An arginine on a strand of the target sits surrounded by aspartates and tyrosines from an antibody's CDR-H2 loop. The target is a PRC-barrel domain-containing protein from Halobacteriales, and the binder is an antibody Fv.

Target sequence: MVAQFTDRHLGKRVVDHNGVEVGTVDDVRNGDLYVKVGPDADSETLSELHWDGTVNKEVHRLPDQYVSDITDTTVRITI

Starting design: VH: QVQLQQSGDDLVKPGASVKLSCKASGYTFTKYAIDWIKQRPGQGLEWIGRIDPYDGYTYYNEIFKGKATLTVDISSSTAYIQLSSLSSEDSAVYFCARLGYGIYGLAYWGQGTSVTVSS VL: DIQMTQSPASLSASVGETVTITCRTSGDIGILLAWYQQKQGKSPQLLVYNANKLVDGVPSRFSGSGSVTQYTLKISSLQPEDFGNYYCQHFKKNPTTFGGGTKVEIK

Predicted structure:
Amino acid sequence: MVAQFTDRHLGKRVVDHNGVEVGTVDDVRNGDLYVKVGPDADSETLSELHWDGTVNKEVHRLPDQYVSDITDTTVRITI
Amino acid sequence: QVQLQQSGDDLVKPGASVKLSCKASGYTFTKYAIDWIKQRPGQGLEWIGRIDPYDGYTYYNEIFKGKATLTVDISSSTAYIQLSSLSSEDSAVYFCARLGYGIYGLAYWGQGTSVTVSS
Amino acid sequence: DIQMTQSPASLSASVGETVTITCRTSGDIGILLAWYQQKQGKSPQLLVYNANKLVDGVPSRFSGSGSVTQYTLKISSLQPEDFGNYYCQHFKKNPTTFGGGTKVEIK
Repeated sequence: MVAQFTDRHLGKRVVDHNGVEVGTVDDVRNGDLYVKVGPDADSETLSELHWDGTVNKEVHRLPDQYVSDITDTTVRITI
Repeated sequence: QVQLQQSGDDLVKPGASVKLSCKASGYTFTKYAIDWIKQRPGQGLEWIGRIDPYDGYTYYNEIFKGKATLTVDISSSTAYIQLSSLSSEDSAVYFCARLGYGIYGLAYWGQGTSVTVSS
Repeated sequence: DIQMTQSPASLSASVGETVTITCRTSGDIGILLAWYQQKQGKSPQLLVYNANKLVDGVPSRFSGSGSVTQYTLKISSLQPEDFGNYYCQHFKKNPTTFGGGTKVEIK
């Protein structure tokens, strides 16, 4: 499993396995992707990612365990 | 307003290939994935796969790998399924479908295309 | 893969009766389940999404319930237009498969 990501992924869509956009890659820090949640993100997906906590944040770290593939345009997640 | 209009029914010979179309309208084609579903006469629904029109990315049910190939043409807002090496087991109605906005459920379905494989 | 077991395979009931169709899953799918009705020769129509939410325009005699691994579609006060086939589908992970279907016949 790729443990370190680079800033070449900035701006890519983040899409769940049903084809629903969750957000976009907003930052890459210490090899981790950080995602700005989009308006179409599903609440069940946010809950599984632990992005629905009590802290009001627009940008969240995407754990690499959820990344199933990355294309030229898109980061795909398993949930 | 959302519509998925599928191509007309086909009668084909064993061993041939066929390509079916699903033309989308009433929404931004690249924003939603298109699912393909097979239904043999008198049988249930089988999920074939899903294509993301944004970049052409595909997910396949393992049992359809090598049988079905999903593609899109963004300029015409059309999704395609190509079925290869046709046999009698491929005789079925093929549907395209799309999720409803913000829900887990295929809210929009094409009318289906019947493929009949006969010798 | 998530296995979907739908029961019964068929049932026959009189107008006005209440029937229940069950979908059981091999793993936890949360609320990621839909129910469809399919009339002979037609495309499936979504009835219930997110396990228990009724699509606008679907009669209130239809209801979905359940969670985790067991889900039900209940049809109260069956009407003649309710006969047909019913399918569940999960959306937890690919392949997003369907249940085997339930044929509902009205006496």

Nothing here is measured: structures and outcomes alike are computed predictions. Numbering is sequential along each chain. Binder residues are marked VH or VL, and unmarked residues belong to the target. Each mutant is built on and compared with the working design, the best so far.

## Mutant 1: VH Arg50Lys/Asp52Leu/Tyr101Lys

VH Arg50 hydrogen-bonds to target Asn18 and the His17 backbone, VH Asp52 forms salt bridges with Arg13 and Arg76, and VH Tyr101 hydrogen-bonds to Asp40. Is this mutant expected to keep, gain or lose binding?

Result: Likely to lose a great deal. No reliable complex emerges. Removing the acid beside the target arginines is a plausible cause, though no substitution is tested alone.

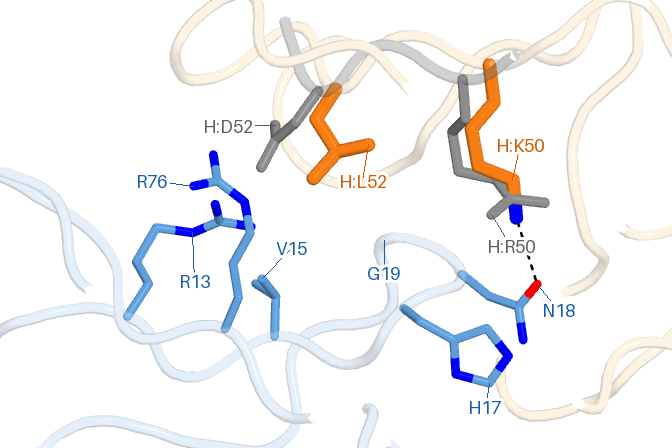
VH Arg50Lys/Asp52Leu near Arg13, His17, Asn18 and Arg76, with old side chains gray, new ones orange and target residues blue. In every panel, a dashed line is a polar contact in that particular model; only those that persist from model to model count as bonds in the text.

## Mutant 2: VH Tyr57His/Tyr104Arg

VH Tyr57 hydrogen-bonds to Asp69 and lies against Thr71 and Arg76. VH Tyr104 touches Asn18 and hydrogen-bonds to Asp42 and Thr45. What is the expected outcome?

Result: Probably diminished binding. The new arginine pairs with Asp42, but the histidine touches only Arg76, and hydrogen bonds to Asn18 and Thr73 disappear elsewhere. Those losses may outweigh the salt bridge.

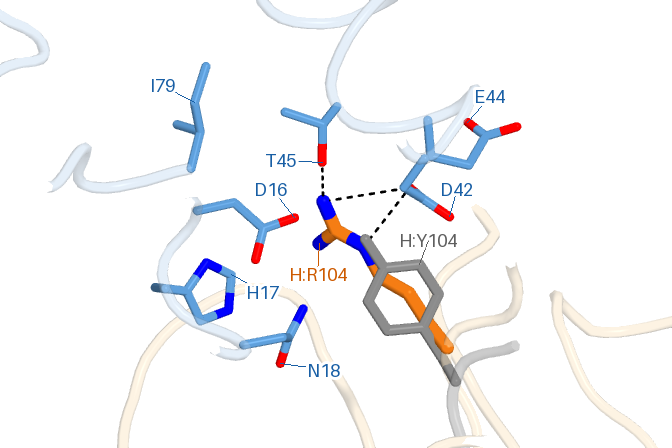
VH Tyr104Arg with target Asp16, Asn18, Asp42 and Thr45.

## Mutant 3: VH Arg50Glu/Tyr54Arg

VH Arg50 holds His17 and Asn18, while VH Tyr54 rests on Arg13 and Thr73. Is this pair worth pursuing?

Result: No, it is predicted to bind far worse. Its placement is uncertain, but a positive charge facing Arg13 could be repelled.

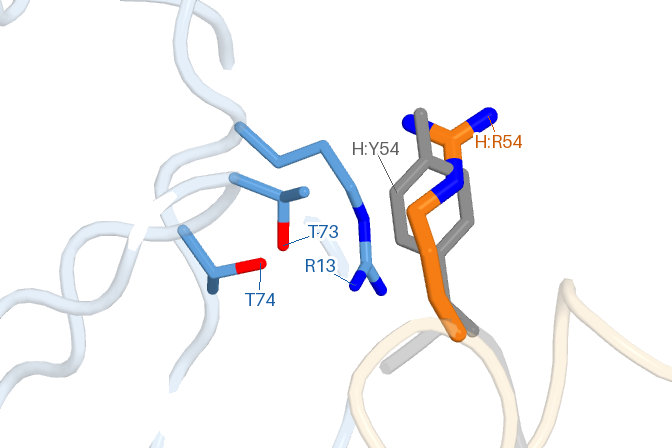
VH Tyr54Arg, overlaid on the earlier pose, near Arg13 and Thr73.

## Mutant 4: VH Arg50Phe/Tyr104Asn

Both original side chains contact Asn18, and VH Tyr104 also reaches Asp42 and Thr45. What verdict does this mutant earn?

Result: Unfavourable; predicted binding drops sharply. With no dependable structure, the blame cannot be divided.

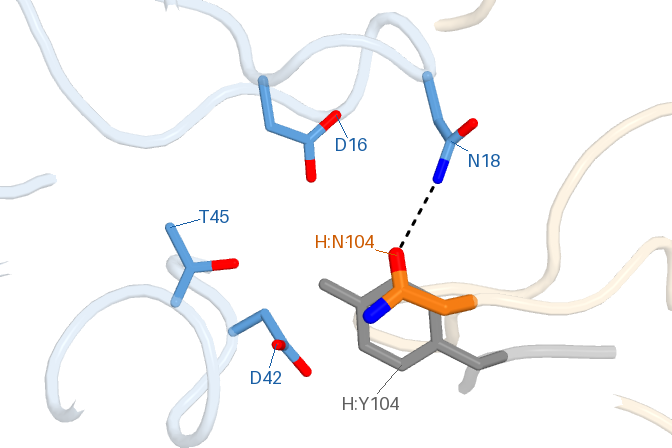
VH Tyr104Asn beside target Asn18, Asp42 and Thr45.

## Mutant 5: VH Asp55Asn/VL Lys92Arg

VH Asp55 pairs with Arg76 and hydrogen-bonds to Thr71, Thr73 and Thr74. VL Lys92 pairs with Glu48, and its backbone bonds to His17. Is binding impaired?

Result: Yes, severely, in the prediction. The Fv finds no convincing position. Asparagine keeps aspartate's shape but lacks the charge that probably suits Arg76.

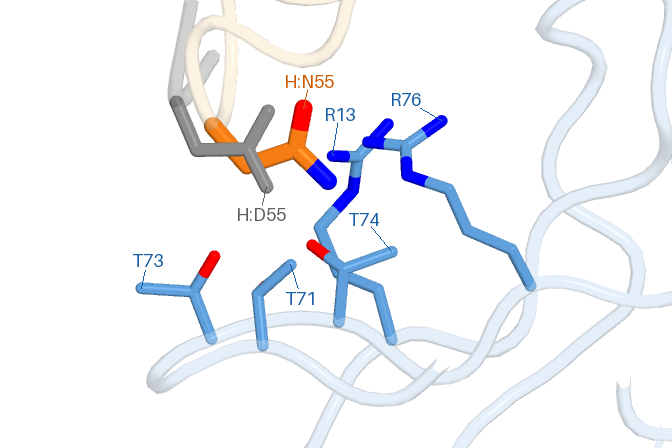
VH Asp55Asn, overlaid on the earlier pose, near Thr71, Thr73, Thr74 and Arg76.

## Mutant 6: VH Asp52Glu/VL Lys93Arg

VH Asp52 bridges Arg13 and Arg76, and VL Lys93 meets His17 through its backbone. Is this mutant affinity-enhancing, affinity-reducing or neutral?

Result: Strongly affinity-reducing, as modelled, with no trustworthy complex. Both charges are conserved, so glutamate's extra length may be the trouble.

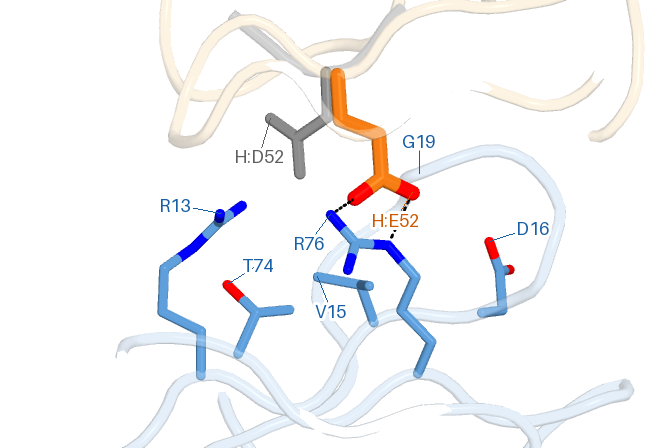
VH Asp52Glu with target Arg13 and Arg76.

## Mutant 7: VH Asp55Gly/Tyr101Arg/Gly102Glu

VH Asp55 engages Arg76 and the nearby threonines, VH Tyr101 contacts Asp40, and VH Gly102 grazes Asp42. Should we expect binding to be kept, gained or lost?

Result: Likely lost, by a wide margin. The arrangement is unresolved, though glycine clearly cannot supply the aspartate's side-chain bonds.

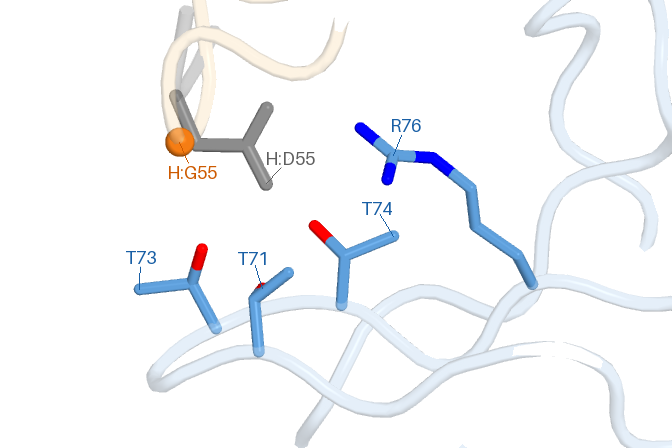
VH Asp55Gly beside target Thr71, Thr73, Thr74 and Arg76.

## Mutant 8: VH Lys31Arg/VL Phe91Asn/VL Thr96Val

VH Lys31 pairs with Asp40. VL Phe91 leans on Asn18 and bonds through its backbone to His17 and Asn18, which VL Thr96 only brushes. What outcome is expected?

Result: Probably weaker binding. The salt bridge and backbone bonds survive, so lost aromatic packing on Asn18 may be responsible.

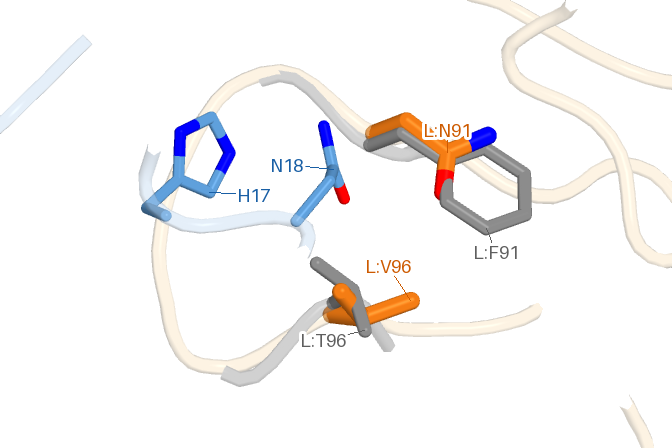
VL Phe91Asn/Thr96Val with target His17 and Asn18.

## Mutant 9: VH Asp55Glu/Leu99Asn

VH Asp55 sits among Arg76 and the threonines, while VH Leu99 lightly touches Asn18 and Val20. Is this one worth pursuing?

Result: No, computed binding is far worse, and the docking is unreliable. Glutamate may be too long for the threonine cluster, or the polar asparagine may be a poor substitute for leucine.

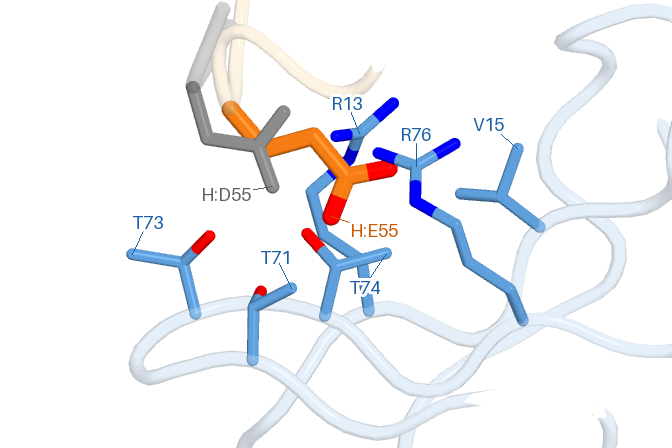
VH Asp55Glu, overlaid on the earlier pose, near Thr71, Thr74 and Arg76.

## Mutant 10: VH Arg50Tyr/VH Tyr54Lys/VL Ile31Leu

VH Arg50 bonds to His17 and Asn18, VH Tyr54 covers Arg13 and Thr73, and VL Ile31 skims Glu44. What is the verdict?

Result: Unfavourable; modelled binding falls steeply, leaving no credible complex. As in mutant 3, a cation beside Arg13 is a suspect.

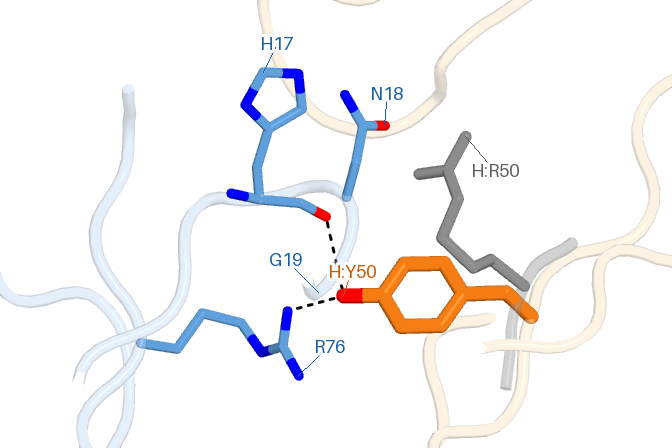
VH Arg50Tyr with target His17, Asn18 and Gly19.

## Mutant 11: VH Tyr59Phe/VL Asn94Asp

Both original residues lie against His17. VH Tyr59 also hydrogen-bonds to Arg76, and VL Asn94 to the His17 backbone. Does binding suffer?

Result: Yes, it is predicted to suffer greatly. The phenylalanine makes no lasting contact, and the aspartate bonds to His17 but no longer to its backbone. Unlike asparagine, a charged aspartate side chain cannot donate a hydrogen bond, which may matter here.

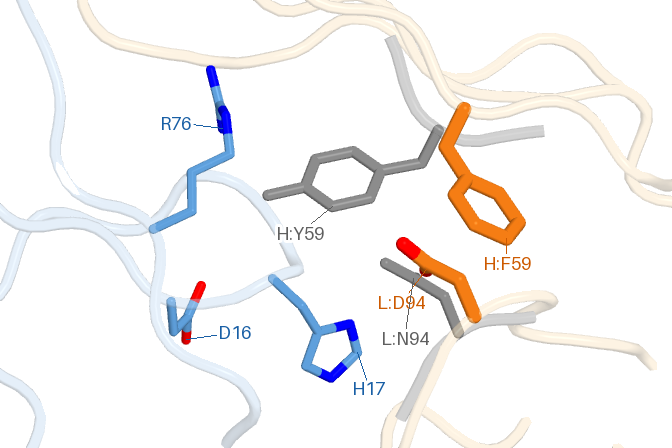
VH Tyr59Phe/VL Asn94Asp near target His17 and Arg76.

## Mutant 12: VH Tyr54Phe/Tyr104Lys

VH Tyr54 rests on Arg13 and Thr73, and VH Tyr104 contacts Asn18, Asp42 and Thr45. How should the effect on affinity be classified?

Result: Affinity-enhancing, by prediction, and this becomes the working design. Phenylalanine preserves the ring's packing. Lysine forms salt bridges with Asp16 and Asp42 and keeps the Thr45 bond. That charge match probably outweighs some lost Asn18 contacts.

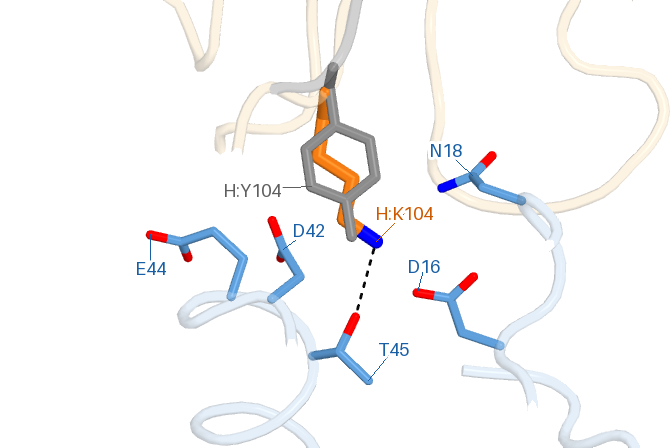
VH Tyr104Lys with target Asp16, Asp42 and Thr45.

## Mutant 13: VH Arg50Tyr/Tyr59Met/Gly102His

VH Arg50 now touches Asn18 and bonds to the His17 backbone. VH Tyr59 contacts His17 and Arg76, and VH Gly102 hardly reaches Asp42. Is the mutant expected to keep, gain or lose binding?

Result: Likely to gain, and all three substitutions carry forward. VH Tyr50 keeps the backbone bond and spreads across His17, Asn18 and Gly19. VH His102 touches Asp40 and hydrogen-bonds to the Pro39 and Ala41 backbone. These additions seem the likely source, since VH Met59 makes no stable contact. The tyrosine also appears in mutant 10, so its companions evidently matter.

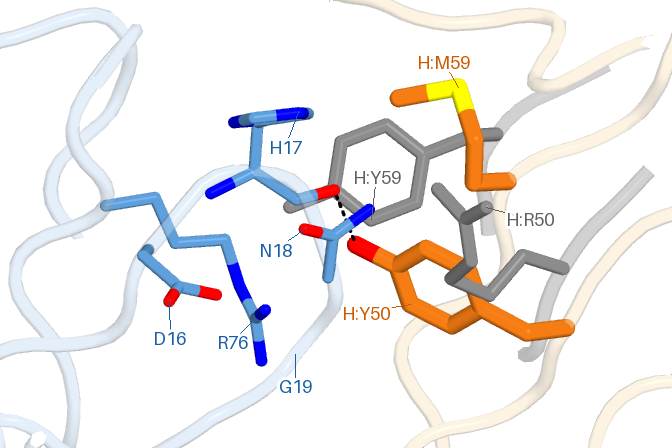
VH Arg50Tyr/Tyr59Met near target His17, Asn18, Gly19 and Arg76.

## Mutant 14: VH Tyr50Arg/Lys104Arg

VH Tyr50 covers the His17 loop, and VH Lys104 links Asp16, Asn18 and Asp42. What is the expected effect?

Result: Probably reduced binding. VH Arg50 gives up packing on His17 and Gly19, while VH Arg104 pairs with Asp42 but misses Asp16, as in mutant 2. Lysine's compact tip may fit better between the acids.

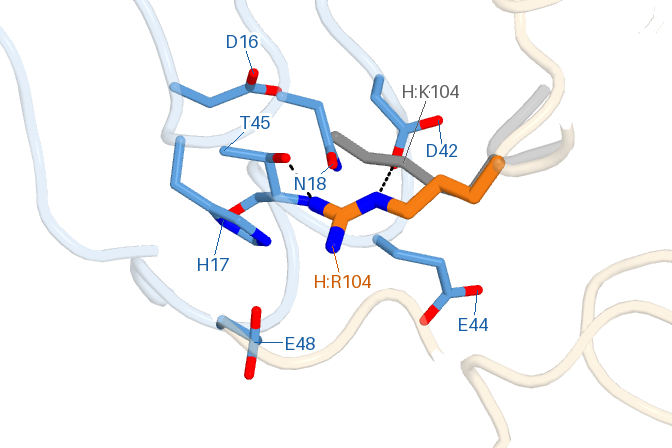
VH Lys104Arg beside target Asp16, Asn18, Asp42 and Thr45.

## Mutant 15: VH Met59Tyr/VL Asn50Ile

VH Met59 has no consistent target partner, and VL Asn50 just grazes Glu44. Is this mutant worth pursuing?

Result: Yes, it is predicted to bind better and becomes the working design. Isoleucine settles against Glu44, plausibly along its carbon stem, and VH Lys104 regains its Thr45 bond. The restored tyrosine makes no lasting contact, so any help from it is probably indirect.

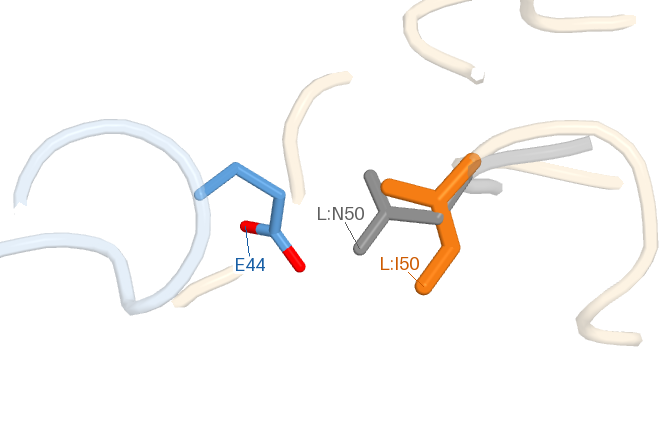
VL Asn50Ile with target Glu44.

## Mutant 16: VH Tyr50Lys/VL Phe91Met

VH Tyr50 lies across His17, Asn18 and Gly19, and the VL Phe91 backbone bonds to His17. What verdict fits?

Result: Neutral; predicted binding is about flat, and the working design stays. Both positions keep their His17 bonds. Lysine's new hydrogen bond to Asn18, with renewed contacts from VH Tyr57, may offset the lost ring packing.

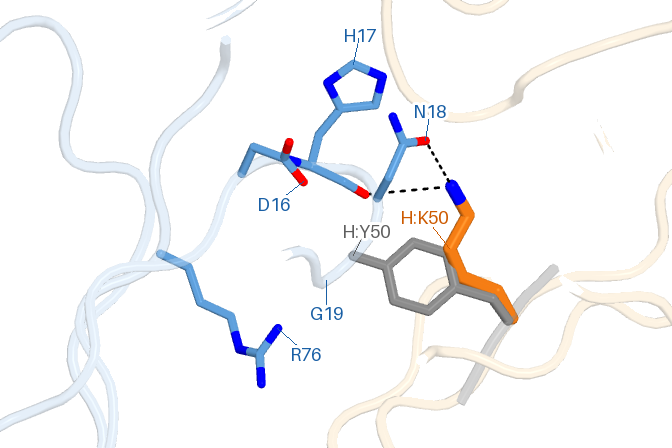
VH Tyr50Lys near target His17, Asn18 and Gly19.

## Mutant 17: VH Leu99Ala/VH Ile103Val/VL Leu32Met

VH Leu99 rests on Asn18, VH Ile103 brushes Asp42, and VL Leu32 sits against Glu44. Is binding impaired?

Result: Yes, heavily, as modelled. Methionine meets Glu48 and Ile79 instead of Glu44. Other contacts form, but VH Tyr50 leaves Asn18 and Gly19, and VH His102 loses Pro39, suggesting a shift into a poorer fit.

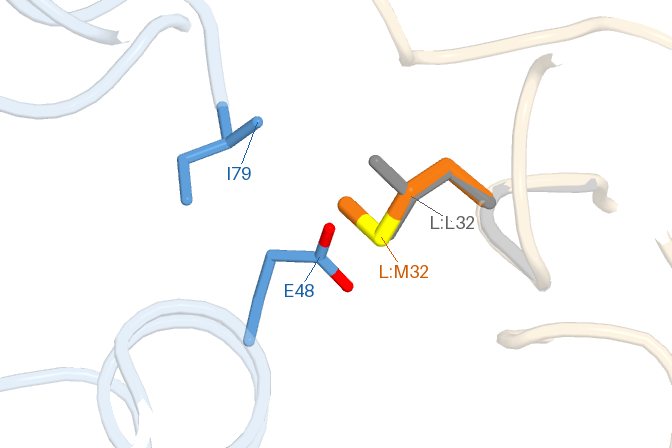
VL Leu32Met near Glu48 and Ile79, with the old binder overlaid on the new pose.

## Mutant 18: VH Tyr50Phe/Asp52Ser

VH Tyr50 hydrogen-bonds to the His17 backbone, and VH Asp52 pairs with Arg13 and Arg76. Does this enhance affinity, reduce it or leave it alone?

Result: Predicted affinity is greatly reduced. No clear binding mode appears, perhaps because both the tyrosine hydroxyl and the negative charge are gone.

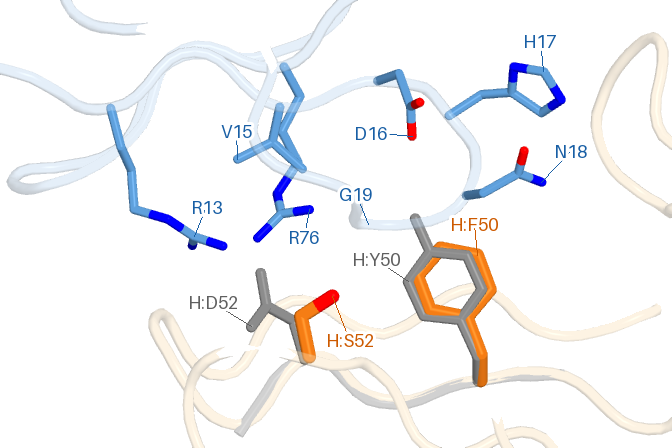
VH Tyr50Phe/Asp52Ser, overlaid on the earlier pose, near Arg13, His17 and Arg76.

## The final design

The best design is mutant 15, predicted to bind far better than the start. It carries VH Arg50Tyr/Tyr54Phe/Gly102His/Tyr104Lys and VL Asn50Ile.

Final sequence: VH: QVQLQQSGDDLVKPGASVKLSCKASGYTFTKYAIDWIKQRPGQGLEWIGYIDPFDGYTYYNEIFKGKATLTVDISSSTAYIQLSSLSSEDSAVYFCARLGYHIKGLAYWGQGTSVTVSS VL: DIQMTQSPASLSASVGETVTITCRTSGDIGILLAWYQQKQGKSPQLLVYIANKLVDGVPSRFSGSGSVTQYTLKISSLQPEDFGNYYCQHFKKNPTTFGGGTKVEIK

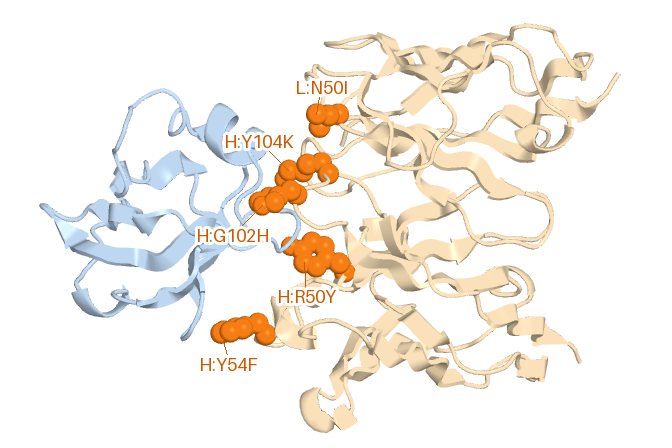
The final complex, with the target pale blue, the binder pale orange and side chains that differ from the start as orange spheres.

## What this target wants

Substitutions always come in groups here, so preferences at single positions are inferences. Around target Arg13 and Arg76, the predictions favour aspartates at VH 52 and 55, flanked by aromatic rings at VH 54 and 57. Every mutant that replaces either aspartate, even with glutamate, or puts a cation at VH 54 fares far worse.

At the His17 loop, they favour hydrogen-bond donors: asparagine at VL 94 and tyrosine at VH 50, where lysine can also serve. Along the acidic stretch, they favour lysine at VH 104 between Asp16 and Asp42, histidine at VH 102 for the target backbone, and aliphatic side chains at VL 32 and 50 against Glu44. Positive charges at VH 31 and VL 92 complement Asp40 and Glu48.

The predictions argue against arginine at VH 104, an acid at VL 94, and reshaping several hydrophobic residues at once, however conservative the swaps look.